# Design review: an antibody Fv against a TrmB family transcriptional regulator

The starting design was a 228-residue antibody Fv modelled against a TrmB family transcriptional regulator from Enterobacteriaceae, possibly a single domain of that protein. All structures and outcomes here came from structure prediction, and no binding was measured.

Target sequence: MKFKQVREEMTDVAVSMEYVMRGYYWLSLDDLADACCRSKVEIEFILEQMICFGMAHRDKWGRYSLTPAYRNYQDAA

Starting design: VH: QVQLVQSGAEVKKPGASVKVSCKAFGYTFTEYLIHWVRQAPGQGLEWVGWILPYGGNTRYAQKFQGRVTMTRDTSISTAYMELSRLRSDDTAVYYCARQANGDAPGALAYWGQGTMVTVSS VL: DIQMTQSPSSVSASVGDRVTIACQASQSVEDFLNWYQQRPGKAPQLLIYKASNLHSGVPSRFSGSGSGTDFTLTINSLQPEDFATYYCQQYESIPLTFGGGTKLEIK

Backbone model:
Amino acid sequence: MKFKQVREEMTDVAVSMEYVMRGYYWLSLDDLADACCRSKVEIEFILEQMICFGMAHRDKWGRYSLTPAYRNYQDAA
Amino acid sequence: QVQLVQSGAEVKKPGASVKVSCKAFGYTFTEYLIHWVRQAPGQGLEWVGWILPYGGNTRYAQKFQGRVTMTRDTSISTAYMELSRLRSDDTAVYYCARQANGDAPGALAYWGQGTMVTVSS
Amino acid sequence: DIQMTQSPSSVSASVGDRVTIACQASQSVEDFLNWYQQRPGKAPQLLIYKASNLHSGVPSRFSGSGSGTDFTLTINSLQPEDFATYYCQQYESIPLTFGGGTKLEIK
């Protein structure tokens, strides 16, 4: 599924989280939940979906970032 | 052509409030955090917080919790920072700033010209 | 919060000198560290991002190095326009935090 197609189906919370993630390289689940004013459960669910589509990734310490491919897609748009 | 243009200098008495504006040009305003950073005369840079114009979510430094409110008007691509219950040690230049493009998240490449806020009795 | 400590707080140097400014983080920030130059009466200007990358238009006499907790900004041949205050800033985590600054003055 192409990034454009996934983006069109994203909720306002998911879009907000993505824009916050543009401003940081790695963020913890706590940081993202606080930034979006949502539960960690809801935010983790959105992050797992983004990981599934290659838009985000997680390091071994459980921190999240947008993938280089997705950051490049955003800059080209 | 990314540009941030701020409102003019303000002189306030202790206990008053101030609202500083930051108008954005040259990019999609809703997609990037707007950071607010202040600098007291002769002092260093101090992060106040950010607003995401998409949706209006904010994050404030703990020191400013309860006294700062950041808002925006997406129809005119303008961010605002309001600081209440002003004290003399709030005298500072207040800057708005946006991150660089690309692989430099968190690098504040675009700065407004600054707004001097003077709090004096 | 990650605290950033700069040293020295000020340094006097002559044109042509090599100057080194240090920045230390209270915990690892990996290489997510930026340097800014601020001339009197002006907004800060991004100088170096991600520890060692020169921002567009920055002269090659500037360089940055380090990772983890210890970072260095070096100016290899000081020019008259380099007399300014320099700030480091981490972006590994929220909140963003700045060092206290290093003022570079003419000797």

Numbering runs sequentially along each chain rather than following an antibody scheme. Binder residues are marked VH or VL, and unmarked residues belong to the target.

The Fv sat across a helix and the loop following it. Along the helix, VH Tyr54, VH Leu52 and VH Trp50 of CDR-H2 covered the face from Asp12 to Val20, while VH Glu31 formed a salt bridge with Arg22. CDR-H3 crossed the end of the helix at Gly23 and reached Asp75. The light chain met the loop's aromatic run of Tyr24, Tyr25 and Trp26, with VL Glu30 and VL Glu92 pairing with Arg63.

## 1. VL F32D

With VL F32D, the predicted association with the target deteriorated sharply relative to the starting design, which remained the reference, or best design so far. VL Phe32 in CDR-L1 had rested against Tyr25 and Trp26, whereas the mutant could not be placed reliably. A small, charged aspartate probably offered these rings too little surface and was costly to shield from water.

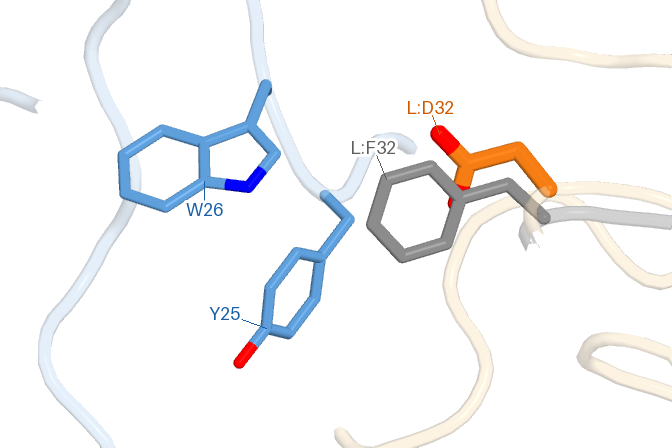
VL F32D is overlaid on the reference pose beside Tyr25 and Trp26, with the old side chain gray, the new one orange and target residues blue. In every panel, a dashed line is a polar contact in that particular model; the discussion ignores those that don't recur across predictions.

## 2. VH P105L and VL S93K

Relative to the reference, VH P105L with VL S93K greatly weakened the modelled association. VH Pro105 had lain against Gly23, Tyr24 and Tyr25, while VL Ser93 only grazed Tyr24. No dependable pose emerged for the mutant. Losing a compact, rigid residue in CDR-H3 was the likelier cause, although neither edit was tested alone.

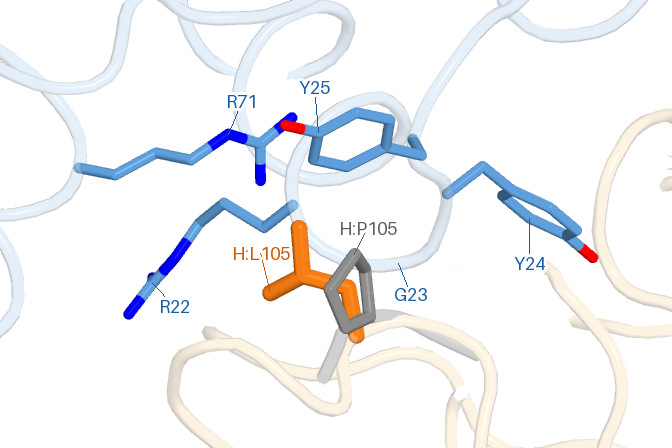
VH P105L is shown with Arg22, Gly23, Tyr24, Tyr25 and Arg71.

## 3. VH H35L

The VH H35L mutant's predicted affinity sank far below that of the reference. VH His35 in CDR-H1 had made only marginal contact with Tyr24, yet with leucine the binding geometry became uncertain. That contact did not explain so large a loss; the histidine may have supported the neighbouring antibody loops.

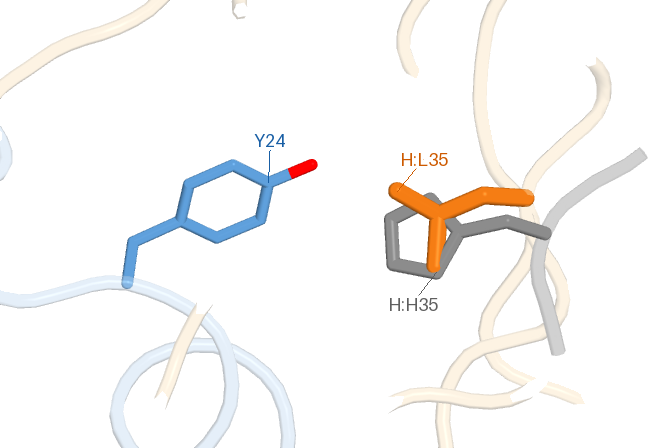
VH H35L is shown beside Tyr24.

## 4. VH D103S

Introducing VH D103S greatly raised the binder's predicted affinity. VH Asp103 in CDR-H3 had made no consistent target contact, but serine hydrogen-bonded to Asp75 through both its backbone and its side chain. Nearby, VH Asn101 settled against Asp75, the VH Gly102 backbone bonded to Arg71, and VH Tyr32 bonded to Arg22.

Replacing a negative charge near Asp75 with a small hydroxyl group plausibly relieved repulsion and let the loop seat more closely. This mutant became the reference.

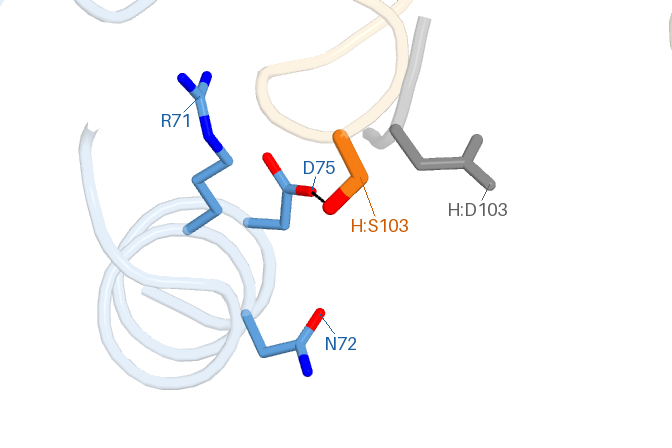
VH D103S is shown with Arg71, Asn72 and Asp75.

## 5. VH R59G and VH G102Y

With VH R59G and VH G102Y in place, the target was predicted to be engaged far worse than by the reference. Glycine removed the salt bridge between VH Arg59, in CDR-H2, and Asp34. VH Tyr102 kept the backbone bonds to Arg71 and Asp75, leaned on Arg22 and Gln74, and hydrogen-bonded to Arg22.

Elsewhere, contacts formed with Tyr24 and Trp26, but VH Tyr32 let go of Arg22 and VH Tyr54 lost its packing against Asp12. Either the missing charge pair or the bulky new ring could have outweighed the gains.

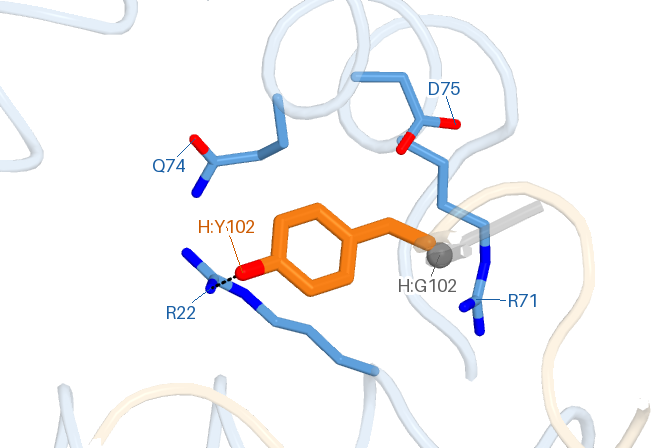
VH G102Y is shown with Arg22, Arg71, Gln74 and Asp75.

## 6. VH R59E

With VH R59E, the computed association deteriorated severely. The reference paired VH Arg59 with Asp34, while the mutant gave no trustworthy pose. Glutamate would have faced an acidic patch that also included Asp31, making repulsion a reasonable explanation. Both mutants lacking this arginine fared badly, consistent with a preference for positive charge here.

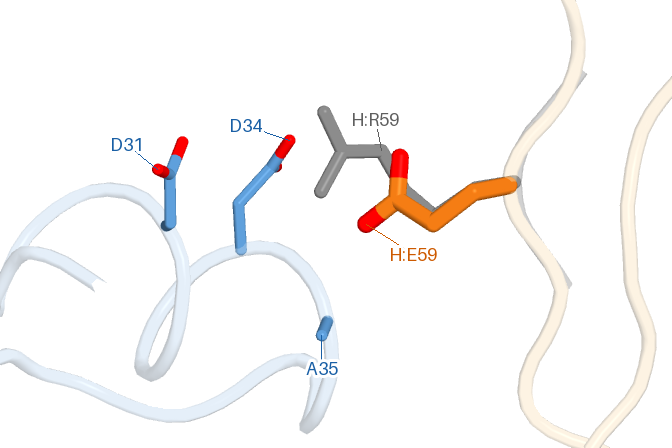
VH R59E is overlaid on the reference pose near Asp31, Asp34 and Ala35.

## 7. VH Y32S and VH S103V

Relative to the reference, VH Y32S with VH S103V greatly weakened the predicted association. VH Tyr32 had touched and hydrogen-bonded to Arg22, and VH Ser103 had bonded to Asp75. The mutant's placement was too uncertain to assign contacts. Valine lacked the hydroxyl used at VH 103, and serine at VH 32 probably could not reach Arg22, so either edit may have contributed.

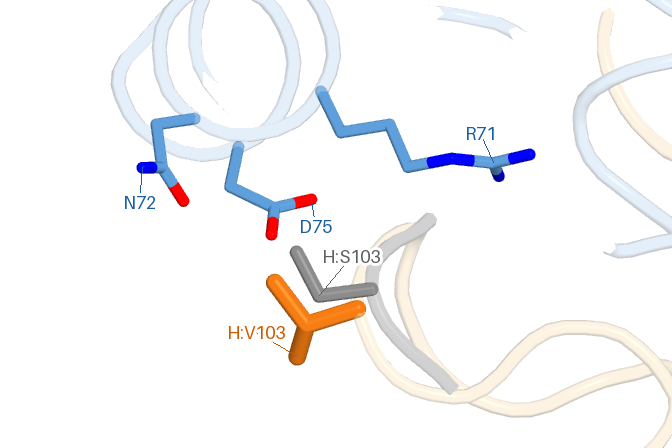
VH S103V is shown with Arg71, Asn72 and Asp75.

## 8. VH E31Y

The VH E31Y mutant's expected affinity fell below that of the reference. Both side chains lay against Tyr19, but the glutamate's salt bridge to Arg22 gave way to a hydrogen bond from the VH Tyr31 backbone. Charge complementarity appeared to be worth more than added aromatic surface at this CDR-H1 position.

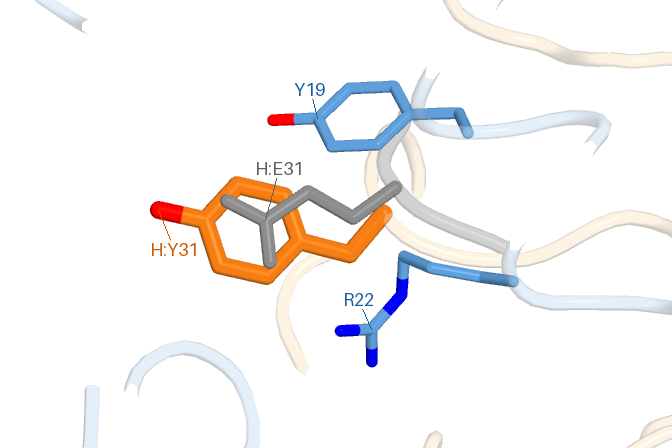
VH E31Y is shown with Tyr19 and Arg22.

## 9. VH Q99S and VH G106N

Introducing VH Q99S and VH G106N lowered predicted affinity steeply. These CDR-H3 positions had held the end of the target helix: VH Gln99 bonded to the backbone of Arg22, and VH Gly106 bonded backbone to backbone with Gly23. The mutant found no convincing pose. Serine may have been too short, or asparagine may have strained a turn suited to glycine.

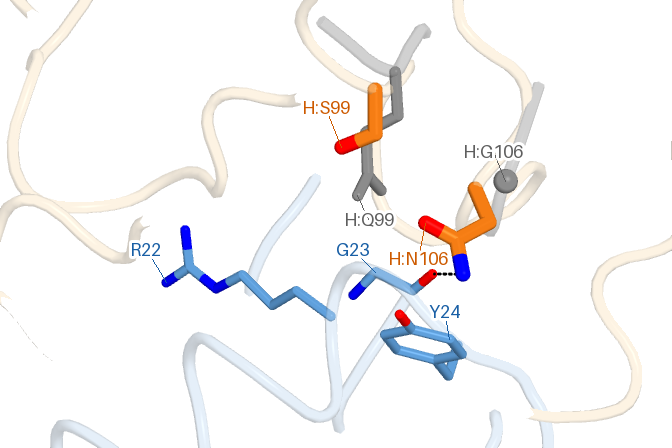
VH G106N and VH Q99S are shown with Arg22, Gly23 and Tyr24.

## 10. VH N101G and VL F32H

With VH N101G and VL F32H in place, modelled engagement of the target was worse than with the reference. VH Asn101 had rested on Asp75, whereas glycine only brushed Asp75 and Arg22. VL His32 kept the phenylalanine's contact with Tyr25 but lost Trp26.

VH Gln99 gained a bond to the Gly23 backbone, but the salt bridge from VH Glu31 to Arg22 disappeared, as did VL Lys50's contact with Tyr25. Histidine seemed to preserve part of the aromatic fit, though its share of the loss could not be separated from glycine's.

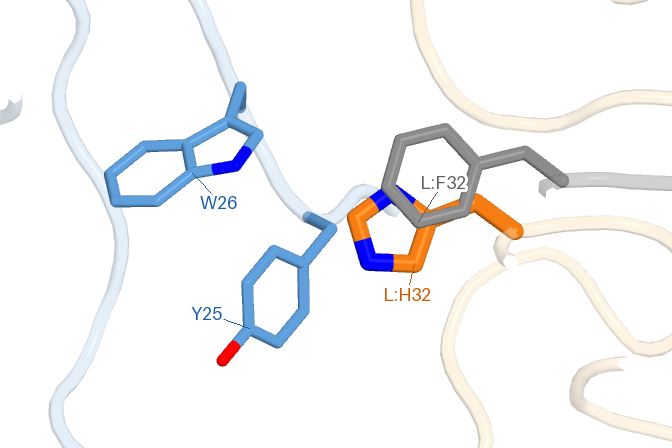
VL F32H is shown with Tyr25 and Trp26.

## 11. VL Y91P

With VL Y91P, the predicted association improved substantially. Tyrosine and proline both sat against Tyr25, so the contacts did not account for the gain. Proline restricts the backbone and may have held CDR-L3 in a shape suited to the target loop. The edit joined VH D103S in the new reference.

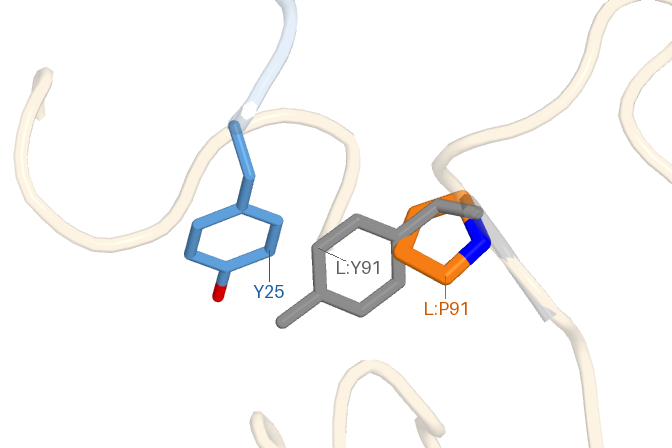
VL Y91P is shown beside Tyr25.

## 12. VH G102V and VL E92N

Relative to the reference, VH G102V with VL E92N strengthened the computed association. VH Val102 retained the backbone bonds to Arg71 and Asp75 and added packing against Arg22, Arg71, Gln74 and Asp75. VL Asn92 kept the hydrogen bonds that glutamate had by then made to the backbones of Tyr25 and Trp26, and still lay against Tyr25, though no longer against Trp26. VH Tyr32 lost its hold on Arg22.

Valine plausibly filled space left open by glycine, but the gain could only be assigned to the pair. Both edits were carried into the reference.

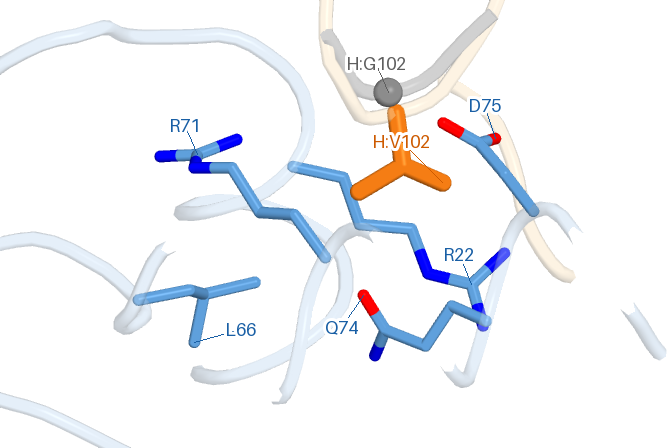
VH G102V is shown with Arg22, Leu66, Arg71, Gln74 and Asp75.

## 13. VL P91Y

The VL P91Y mutant's predicted affinity dropped below that of the reference. The restored tyrosine still touched Tyr25, but neighbouring VL Asn92 lost its packing there and its bonds to the backbones of Tyr25 and Trp26. New contacts with Asn72, Gly23 and Leu27 apparently did not compensate. Proline was thus preferred in two backgrounds, possibly because it helped position CDR-L3, and it was retained.

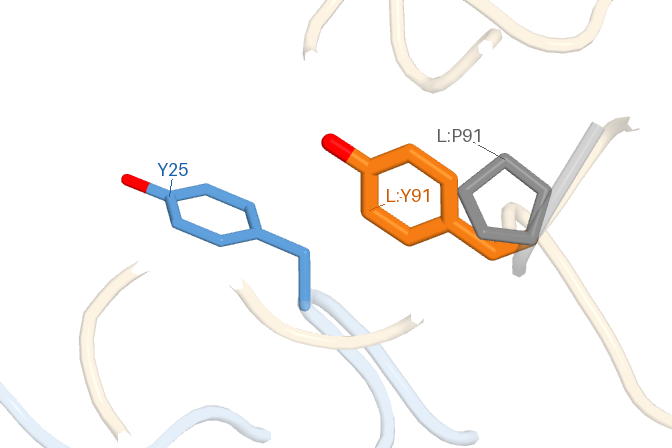
VL P91Y is shown beside Tyr25.

## 14. VH L52Y

Introducing VH L52Y lowered the binder's modelled affinity. Tyrosine kept leucine's contacts with Ser16 and Tyr19, reached Val20, and hydrogen-bonded to the side chain and backbone of Ser16. VH Arg59 also regained its salt bridge with Asp34, which the reference by then lacked. These additions left the decline unexplained, although crowding against the helix was one possibility.

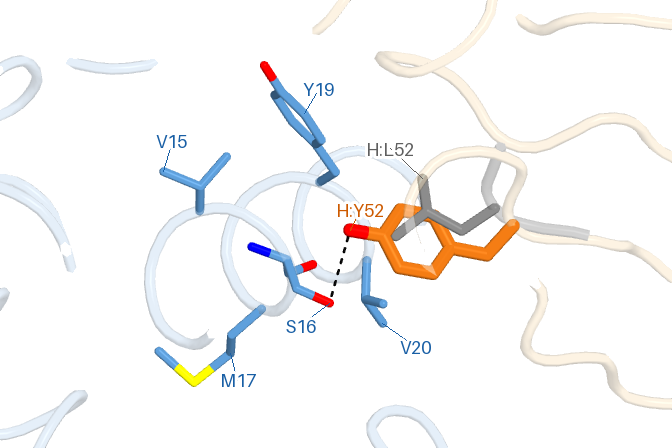
VH L52Y is shown with Val15, Ser16, Met17, Tyr19 and Val20.

## 15. VL Y49F

With VL Y49F in place, the target was predicted to be engaged about as well as by the reference. This framework position only skimmed Tyr25 with either ring, suggesting that the hydroxyl contributed little. The edit was not carried forward.

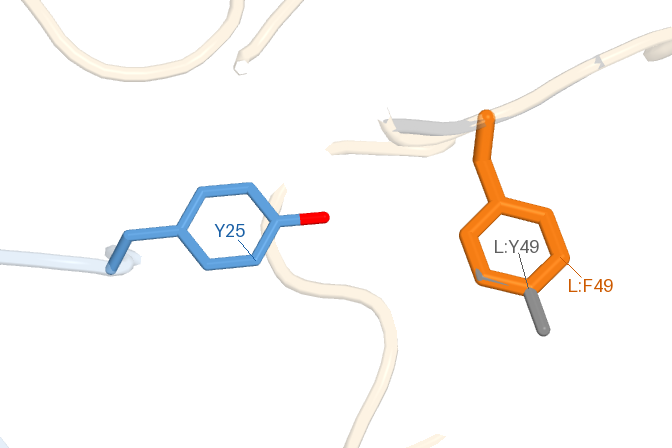
VL Y49F is shown beside Tyr25.

## 16. VH Y54W

With VH Y54W, the computed association seemed to hold. Like tyrosine, tryptophan hydrogen-bonded to Asp12 and covered Val15, Ser16 and Tyr19, although packing against Asp12 was lost. Either aromatic hydrogen-bond donor appeared to suit this CDR-H2 site, and the reference kept tyrosine.

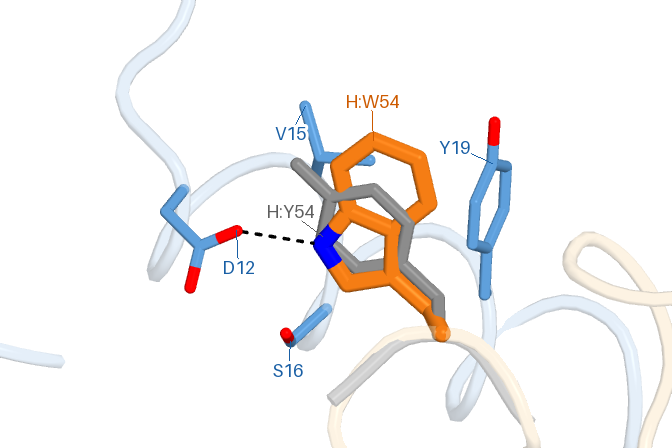
VH Y54W is shown with Asp12, Val15, Ser16 and Tyr19.

## 17. VH Q99R

Relative to the reference, VH Q99R weakened the predicted association. Glutamine had bonded to the Arg22 backbone, whereas arginine pressed against Arg22 and brought like charges together. Contacts appeared at Ala35, Gly23 and Trp26, but CDR-H3 loosened: VH Asn101 left Asp75, VH Val102 left Gln74, and VH Ser103 lost its backbone bond to Asp75. Repulsion may have displaced the loop.

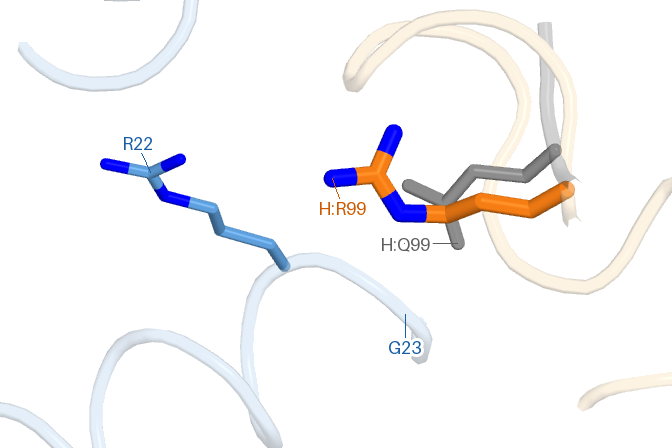
VH Q99R is shown with Arg22 and Gly23.

## The final design and what the target wanted

The best design was mutant 12, carrying VH G102V, VH D103S, VL Y91P and VL E92N. Its predicted binding was far better than that of the starting design, and its interface was modelled with confidence.

Final design: VH: QVQLVQSGAEVKKPGASVKVSCKAFGYTFTEYLIHWVRQAPGQGLEWVGWILPYGGNTRYAQKFQGRVTMTRDTSISTAYMELSRLRSDDTAVYYCARQANVSAPGALAYWGQGTMVTVSS VL: DIQMTQSPSSVSASVGDRVTIACQASQSVEDFLNWYQQRPGKAPQLLIYKASNLHSGVPSRFSGSGSGTDFTLTINSLQPEDFATYYCQQPNSIPLTFGGGTKLEIK

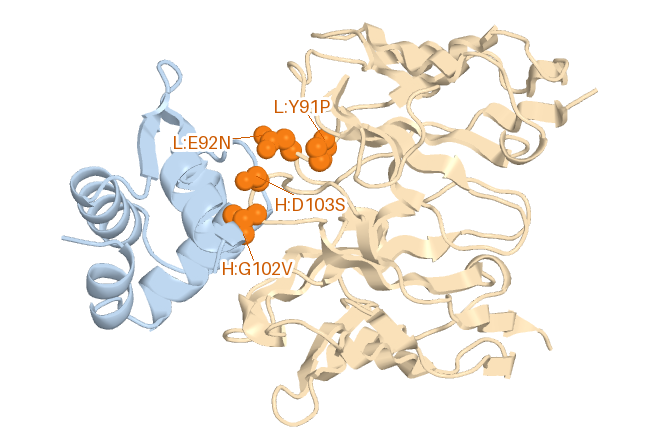
The final complex is shown with the target pale blue, the binder pale orange and the side chains that differ from the start as orange spheres.

Along the target helix, the predictions favored leucine over tyrosine at VH 52 and an aromatic hydrogen-bond donor at VH 54. VH Trp50 covered Val20, Tyr24 and Ala35 but was never varied. Arg22 was best met by an acid at VH 31 and a neutral amide at VH 99.

Near Arg71 and Asp75, they favored a small hydroxyl side chain at VH 103, supported by asparagine at VH 101 and valine at VH 102. Around the aromatic loop, they favored phenylalanine at VL 32 and proline at VL 91, alongside VH Pro105 and VL Asn92. The evidence for VH 101, VH 102, VH 105 and VL 92 came only from paired edits.

The predictions argued against like charges: an acid at VH 103 near Asp75, an acid at VH 59 near Asp34, or arginine at VH 99 near Arg22. They also disfavored aspartate against the target's aromatic loop and leucine in place of VH His35, despite how little that histidine touched the target.